The target was the calponin-homology (CH) domain of nuclear anchorage protein 1 from Caenorhabditis elegans. Its site was a mostly helical surface with exposed aromatic and aliphatic side chains, and the binder was a 116-residue nanobody. Every structure and binding effect described here was computed rather than measured.

Target sequence: KAQKNTFTRWINFHLEEHSSSGRIEDLFEDIRDGVLLCHLIEVLTGEALAVHKGRVSKRVHHIANLTTALTVLRRRGLELINNNAADIADGNPRIVLGLIWQIILHFQ

Starting nanobody: EVQLVESGGGLVQPGRSLTLSCAASGFTVSGNNVGWYRQAPGKQRELVAAINDELILYADSVKGRFTISRDNAKNSIYLQMNSLRPEDTALYYCAAWLGSTLQRYWGQGTQVTVSS

This is the structural model for those sequences.
């Protein structure tokens, strides 16, 4: 729980630099659609990512966003062995915390 | 003042073990992200292991051989290195990520040399 709050503050610190991004209010729910994760990666890498923000057919777009994010991270050298888009879209707390921590360890 | 002081490095033969220690001051190990990095000559510094209150991560190259731990009462972090190989030869650094920006702090490092 303490790590959830710490990681949330870290993500939001970086998202302040993103001109069109929202913020994390509940990490395990707000990461699920992949939008904020893609925005974080854009800030950290300087790359533009294709992000789906549509209101309809949510899971297909969630998986697409998460797959885009994971693909960029793996290209940047993150191993992400136990991470897949479906588990993150399901909001699995341990998978989400592990993902964010690997991002922090890589970019900090 | 944040400080990280590593100890326990040395010269050992392949297959042997060493334990590295890191004494932390200026912050508490409990509640914070801490870990170990290493840098071999001519290579980039790489993560070896990291630990926080909830999770432990290992580099693939050390899984099953190295164990990270911490002692919150002594405010210290440890790296137990078993089955050492020549490719583990490096300067080993203790690291901590502190504050809301998770700024990374380094120790000065302790040398581990694995050689016949």
């Amino acid at each position: 729980k303490a790590q959830k709050n710490t990681f949330t503050r870290w993500i939001n610190f970086h998202l302040e630099e993103h001109s069109s991004s929202g913020r994390i209010e509940d990490l395990f729910e707000d990461i699920r659609d992949g939008v904020l994760l893609c925005h974080l990666i854009e800030v950290l890498t300087g790359e533009a990512l294709a992000v789906h923000k549509g209101r309809v057919s949510k899971r297909v777009h969630h998986i697409a966003n998460l797959t885009t994010a994971l693909t960029v991270l793996r290209r940047r050298g993150l191993e992400l062995i136990n991470n897949n888009a479906a588990d993150i879209a399901d909001g699995n707390p341990r998978i989400v915390l592990g993902l964010i921590w690997q991002i922090i360890l890589h970019f900090q | 003042e944040v400080q990280l002081v590593e100890s326990g490095g040395g010269l050992v033969q392949p297959g042997r073990s060493l334990t590295l220690s890191c004494a932390a001051s200026g912050f508490t190990v409990s509640g914070n992200n801490v870990g170990w990095y290493r840098q071999a000559p001519g290579k980039q510094r790489e993560l070896v292991a990291a630990i926080n209150d909830e999770l432990i991560l290992y580099a693939d190259s050390v899984k099953g051989r190295f164990t990270i731990s911490r002692d919150n009462a002594k405010n210290s972090i440890y790296l137990q290195m078993n089955s050492l190989r020549p490719e583990d030869t490096a300067l080993y650094y203790c690291a901590a990520w502190l504050g809301s920006t998770l700024q990374r702090y380094w120790g000065q490092g302790t040398q581990v040399t694995v050689s016949s």

Residues are numbered sequentially along each chain, not by an antibody scheme. In the starting model, the nanobody's CDR1 and CDR2 loops gathered around target Trp101, while CDR3 reached target Trp10, Phe13, Leu105 and Gln108. Each trial mutated the best nanobody so far, called the template, and was compared with it.

Trial 1 combined Asn33Tyr in CDR1 with Glu54Ser in CDR2. Asn33 had lain against target Trp101 and hydrogen-bonded to it, while Glu54 had touched target Gln3 and bonded to the backbone of target Lys1. By the model's reckoning, the variant was a far weaker binder than the template. It could not be placed reliably on the target. A bulky tyrosine may have crowded Trp101, but the two mutations were not separated.

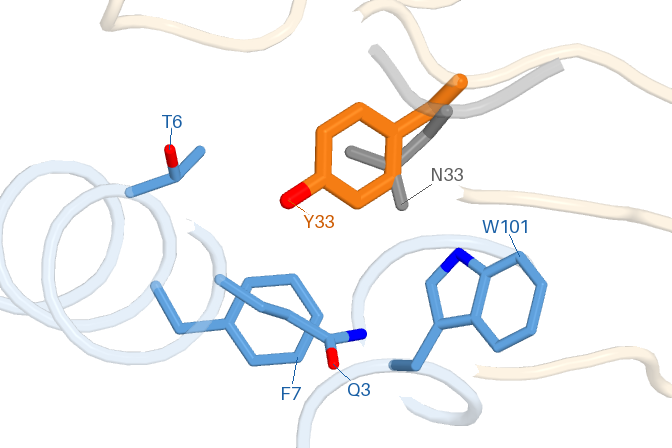
Asn33Tyr with target Gln3, Thr6, Phe7 and Trp101, showing the old side chain in gray, the new one in orange and target residues in blue. Dashes in these pictures mark polar contacts in a single prediction; the description keeps to bonds found in a majority of the models.

Trial 2 made Gly31Asn in CDR1, where the glycine had only grazed target Gln3. Judged against the template, the variant's predicted hold was about the same, and the mutation was not kept. The asparagine was equally marginal to Gln3, suggesting that this position lay too far out to contribute.

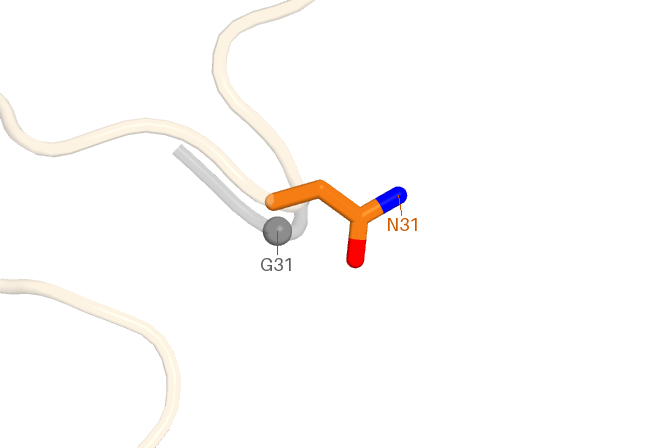
Gly31Asn, with no target residue near enough to be drawn.

Trial 3 made Ala50Ile in CDR2, replacing a methyl group that rested on target Trp101 and Leu105. The mutation was predicted to be highly detrimental to binding relative to the template. No dependable binding geometry emerged. Although isoleucine suits hydrophobic neighbours chemically, the space was probably too tight for its branched side chain.

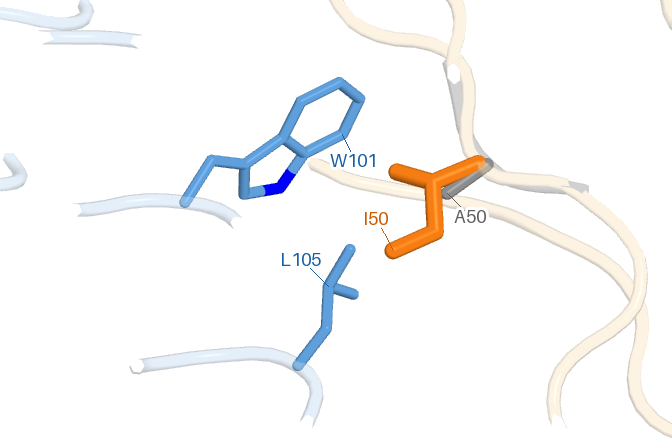
Ala50Ile, overlaid on the template's pose, with target Trp101 and Leu105.

Trial 4 paired Asn52Ser in CDR2 with Ser100Val in CDR3. Asn52 had contacted target Gln3 and Trp101, and Ser100 had just brushed target Arg9 and Trp10. The computed change in binding was an increase, and the variant became the template. Ser52 stayed against Trp101 and hydrogen-bonded to Gln3 through both backbone and side chain, while Val100 settled against target Arg9 and Phe13. The hydrogen bonds from binder Asn33, Tyr37 and Glu54 to the target disappeared. A closer fit by serine, added nonpolar contact by valine, or both may have outweighed those losses.

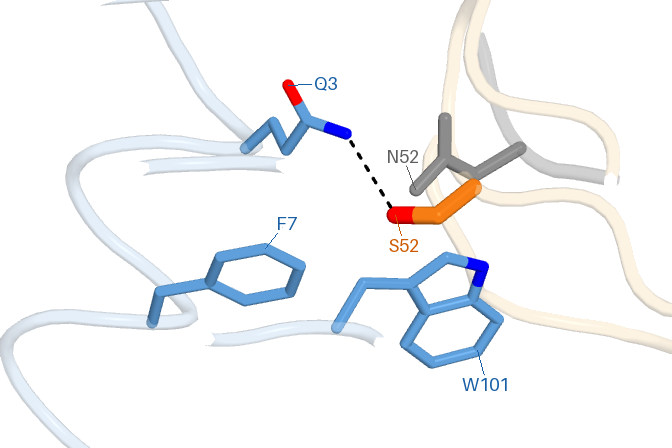
Asn52Ser with target Gln3, Phe7 and Trp101.

Trial 5 combined Asn33Ser with two CDR3 mutations, Trp97Tyr and Gln103Phe. Asn33 had rested on target Trp101 and Trp97 on target Trp101 and Leu105, while Gln103 had scarcely reached target Gln108. Together the mutations severely compromised predicted affinity. The modelled complex was too uncertain for its contacts to explain the loss or assign it to one mutation.

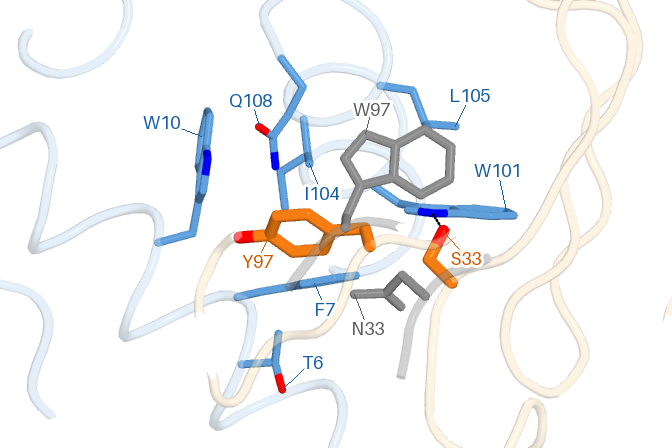
Trp97Tyr and Asn33Ser with target residues including Trp10, Trp101, Ile104 and Leu105.

Trial 6 changed all three loops with Asn33Pro, Asp53Gly and Thr101Ser. Asn33 had contacted target Trp101, and Asp53 target Gln3. Thr101 had lain against target Phe13, its backbone hydrogen-bonded to target Trp10 and Gln108. The model rated this variant a stronger binder than the template, and all three mutations were carried forward. Pro33 and Ser101 preserved their predecessors' contacts, whereas Gly53 nearly lost Gln3. Binder Leu55 gained target Phe7, and binder Trp97 left target Trp101. Proline and glycine alter backbone preferences and may have seated the loops better, although no mutation was tested alone.

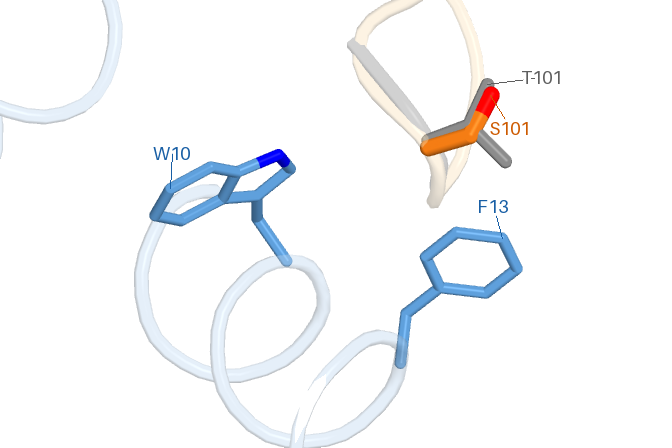
Thr101Ser with target Trp10 and Phe13.

Trial 7 made Ala50Leu, at the alanine lying against target Trp101 and Leu105. Judged against the template, the variant's modelled hold was far looser. Leu50 retained only Trp101. Binder Ser52 and Trp97 gained interactions with that tryptophan, but binder Leu55 lost target Phe7, binder Leu57 lost target Leu105, and binder Ser101 lost its backbone bond to target Gln108. As with isoleucine, the extra bulk probably prevented close seating.

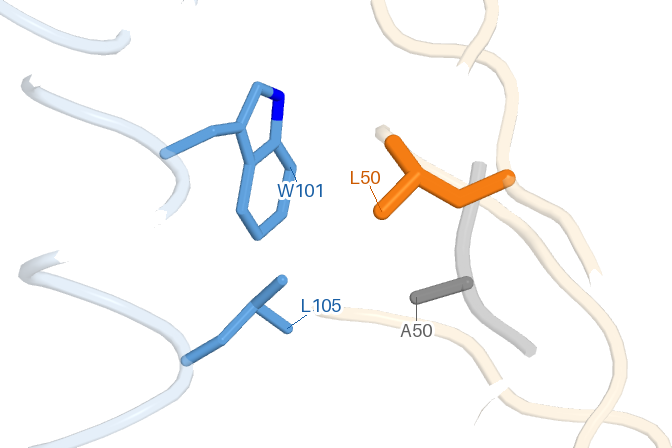
Ala50Leu with target Trp101 and Leu105.

Trial 8 paired Trp97His with Gln103Thr. Trp97 had leaned on target Leu105 and Gln108, and Gln103 had skimmed the latter. The pair was predicted to be detrimental to binding relative to the template. His97 hardly reached either residue and Thr103 made no consistent contact, although binder Arg104 came to rest on target Gln108. The smaller, more polar histidine may have covered Leu105 poorly, but an effect of the threonine could not be excluded.

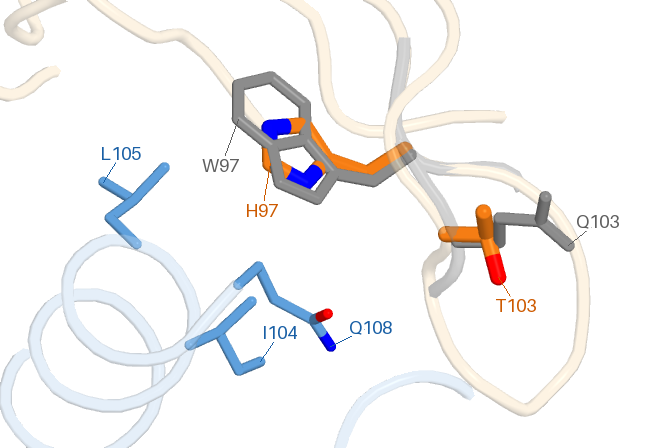
Trp97His and Gln103Thr with target Ile104, Leu105 and Gln108.

Trial 9 combined Pro33Tyr and Ser52Thr. Both original residues had contacted target Trp101, and the Ser52 backbone had bonded to target Gln3. Computed binding decreased. Both replacements still touched Trp101, Tyr33 added target Thr6, and Thr52 bonded to Gln3 through its side chain instead. Binder Leu57 and Trp97 also reached target Trp101, but binder Ala50 lost both its partners and framework Leu47 lost target Leu105. The larger side chains may have tilted the nanobody away from that patch.

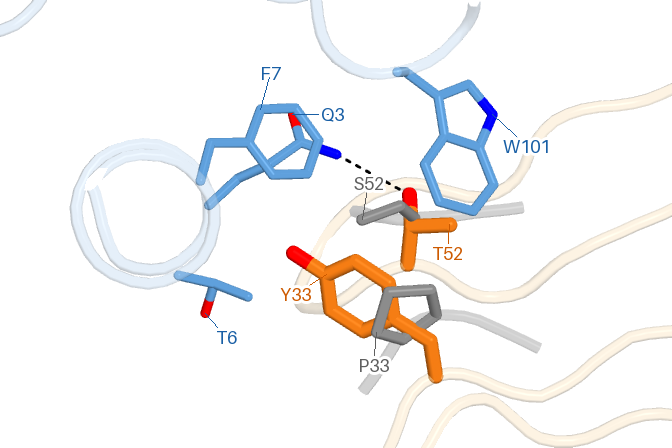
Ser52Thr and Pro33Tyr with target Gln3, Thr6, Phe7 and Trp101.

Trial 10 made Glu54Asp, shortening a side chain that by then only brushed target Gln3. The mutation left predicted affinity essentially unchanged, and the template was retained. Asp54 made glancing contacts with target Gln3 and Arg94, apparently too slight for the arginine's opposite charge to help.

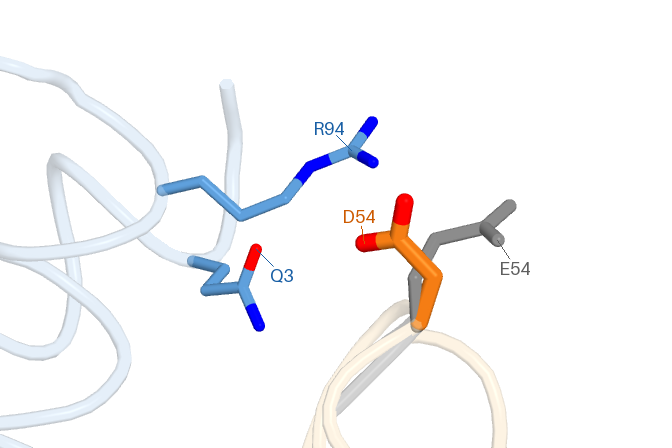
Glu54Asp with target Gln3 and Arg94.

Trial 11 combined Asn32Asp in CDR1 with Ser52Leu and Val100Ser. Asn32 had lacked any stable target contact, Ser52 had touched target Trp101 and made a backbone bond to target Gln3, and Val100 had met target Arg9 and Phe13. In the model's estimate, the variant bound more weakly than the template. Asp32 remained outside the interface. Leu52 spread across target Gln3, Thr6, Phe7 and Trp101 but lost the hydrogen bond, and Ser100 kept only Phe13. Losing that bond or the valine's nonpolar contact may have cost more than the leucine added.

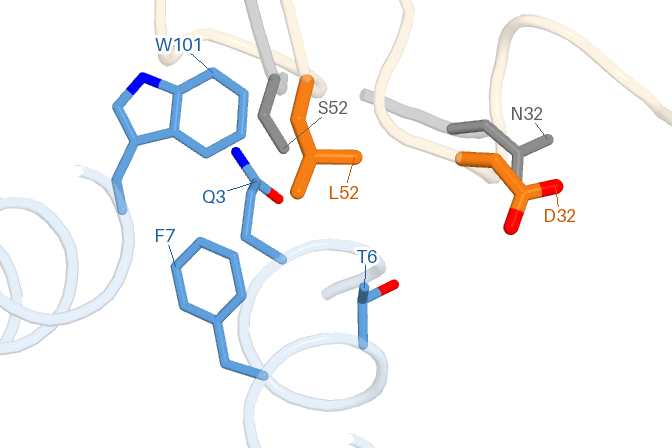
Ser52Leu and Asn32Asp with target Gln3, Thr6, Phe7 and Trp101.

Trial 12 made Trp97Phe, replacing the ring that lay against target Leu105 and Gln108. The variant's predicted hold was firmer than the template's, and it became the new template. Phe97 kept only Leu105, so added contacts did not explain the gain. A compact, wholly nonpolar ring may have suited this leucine better, consistent with the poorer results of the variants carrying the more polar tyrosine or histidine.

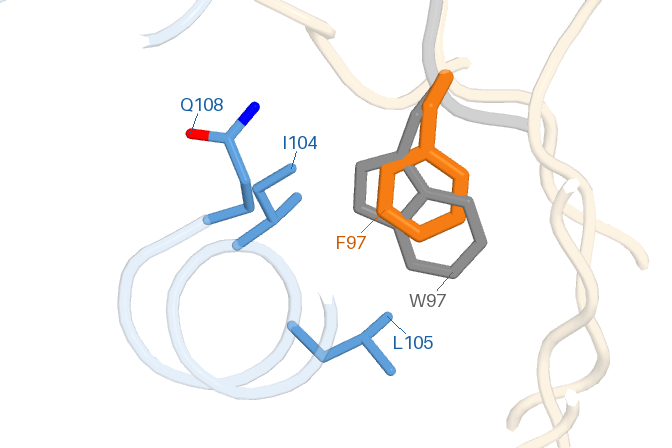
Trp97Phe with target Ile104, Leu105 and Gln108.

Trial 13 paired Ala50Val with Leu55Tyr in CDR2. Ala50 had touched target Trp101 and Leu105, and Leu55 had nestled among target Gln3, Phe7, Leu97 and Trp101. Relative to the template, the pair was expected to be highly detrimental to binding. Val50 kept both partners, but Tyr55 contacted only target Gly98 and Trp101. Binder Leu47 and Leu57 lost target Leu105, while binder Phe97 gained target Trp101. Crowding at position 50 would match the earlier trials, although a poor fit of tyrosine in the leucine's niche was also plausible.

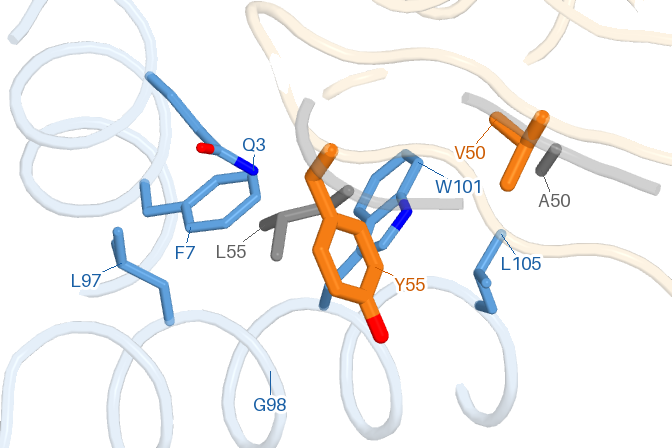
Leu55Tyr and Ala50Val with target Gln3, Phe7, Leu97, Gly98, Trp101 and Leu105.

Trial 14 applied Glu54Asp to the template carrying Phe97, in which Glu54 lightly touched target Gln3. The calculation showed no appreciable change in binding, and the mutation was not adopted. Asp54 made the same faint contact, suggesting that the length of this peripheral acid mattered little.

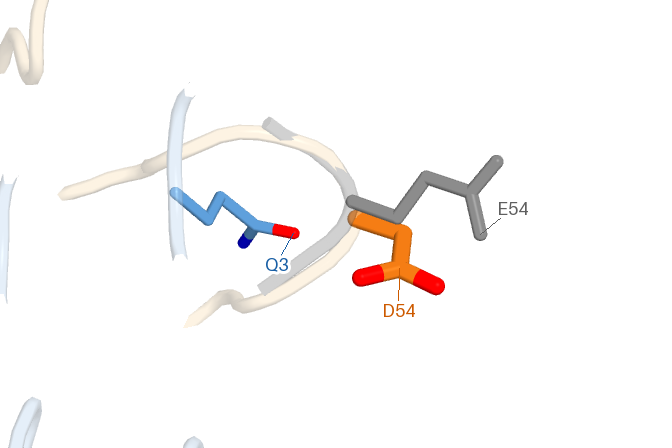
Glu54Asp with target Gln3.

Trial 15 made Ser101Pro in CDR3. The serine had rested on target Phe13, with backbone hydrogen bonds to target Trp10 and Gln108. The mutation sharply reduced predicted affinity. Pro101 kept Phe13 but lost both bonds. Despite some gains elsewhere, neighbouring binder Val100 lost target Phe13 and binder Leu102 lost target Trp10. Proline lacks an amide hydrogen and restricts the backbone, so it probably distorted this stretch of the loop.

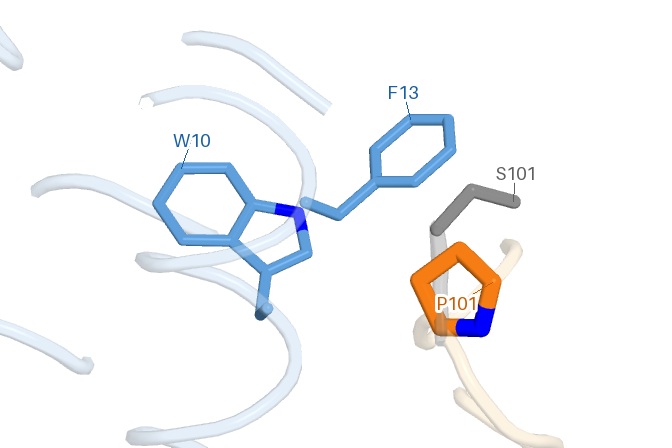
Ser101Pro with target Trp10 and Phe13.

Trial 16 combined Leu57Asn in CDR2 with Leu102Val in CDR3. Leu57 had contacted target Gln102 and Leu105. Leu102 had sat among target Thr6, Trp10 and Ile104, its backbone bonded to target Gln108. By the model's reckoning, the variant was a much weaker binder than the template. Asn57 retained only Leu105, and Val102 only Trp10, without the backbone bond. Binder Leu55 also lost target Phe7. Making one leucine polar and shortening the other probably reduced hydrophobic burial, although their separate effects were unresolved.

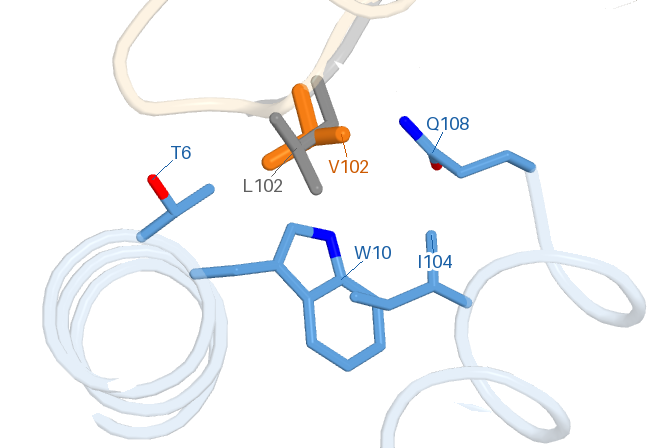
Leu102Val with target Thr6, Trp10, Ile104 and Gln108.

The best design overall came from trial 12 and was predicted to bind far better than the starting nanobody. It carried Asn33Pro, Asn52Ser, Asp53Gly, Trp97Phe, Ser100Val and Thr101Ser.

Final nanobody: EVQLVESGGGLVQPGRSLTLSCAASGFTVSGNPVGWYRQAPGKQRELVAAISGELILYADSVKGRFTISRDNAKNSIYLQMNSLRPEDTALYYCAAFLGVSLQRYWGQGTQVTVSS

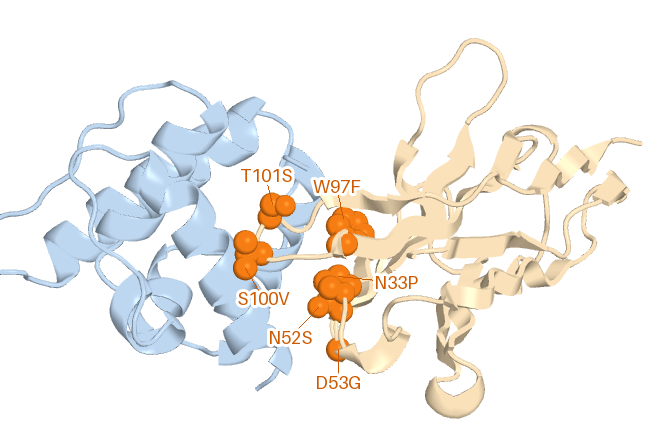
The final complex, with the target in pale blue, the binder in pale orange and side chains that differ from the start as orange spheres.

The predictions favored a binder that surrounded target Trp101 and Leu105 with compact, mostly nonpolar side chains. Single mutations gave the clearest support to alanine at binder position 50 and phenylalanine at 97. Binder Pro33 and Ser52 against the tryptophan, Gly53 beside them, and leucines at 55 and 57 were supported only by combined mutations. Along the adjoining surface of target Arg9, Trp10, Phe13 and Ile104, the favored CDR3 offered aliphatic side chains at 100 and 102, with backbone hydrogen bonds from 101 to target Trp10 and from both 101 and 102 to target Gln108. The changes tried alone at binder positions 31 and 54 made little difference. The predictions argued against enlarging binder position 50 or placing proline at 101 and, less certainly, against bulky residues at 33 and 52, polar rings at 97, and giving up the leucines at 55, 57 and 102.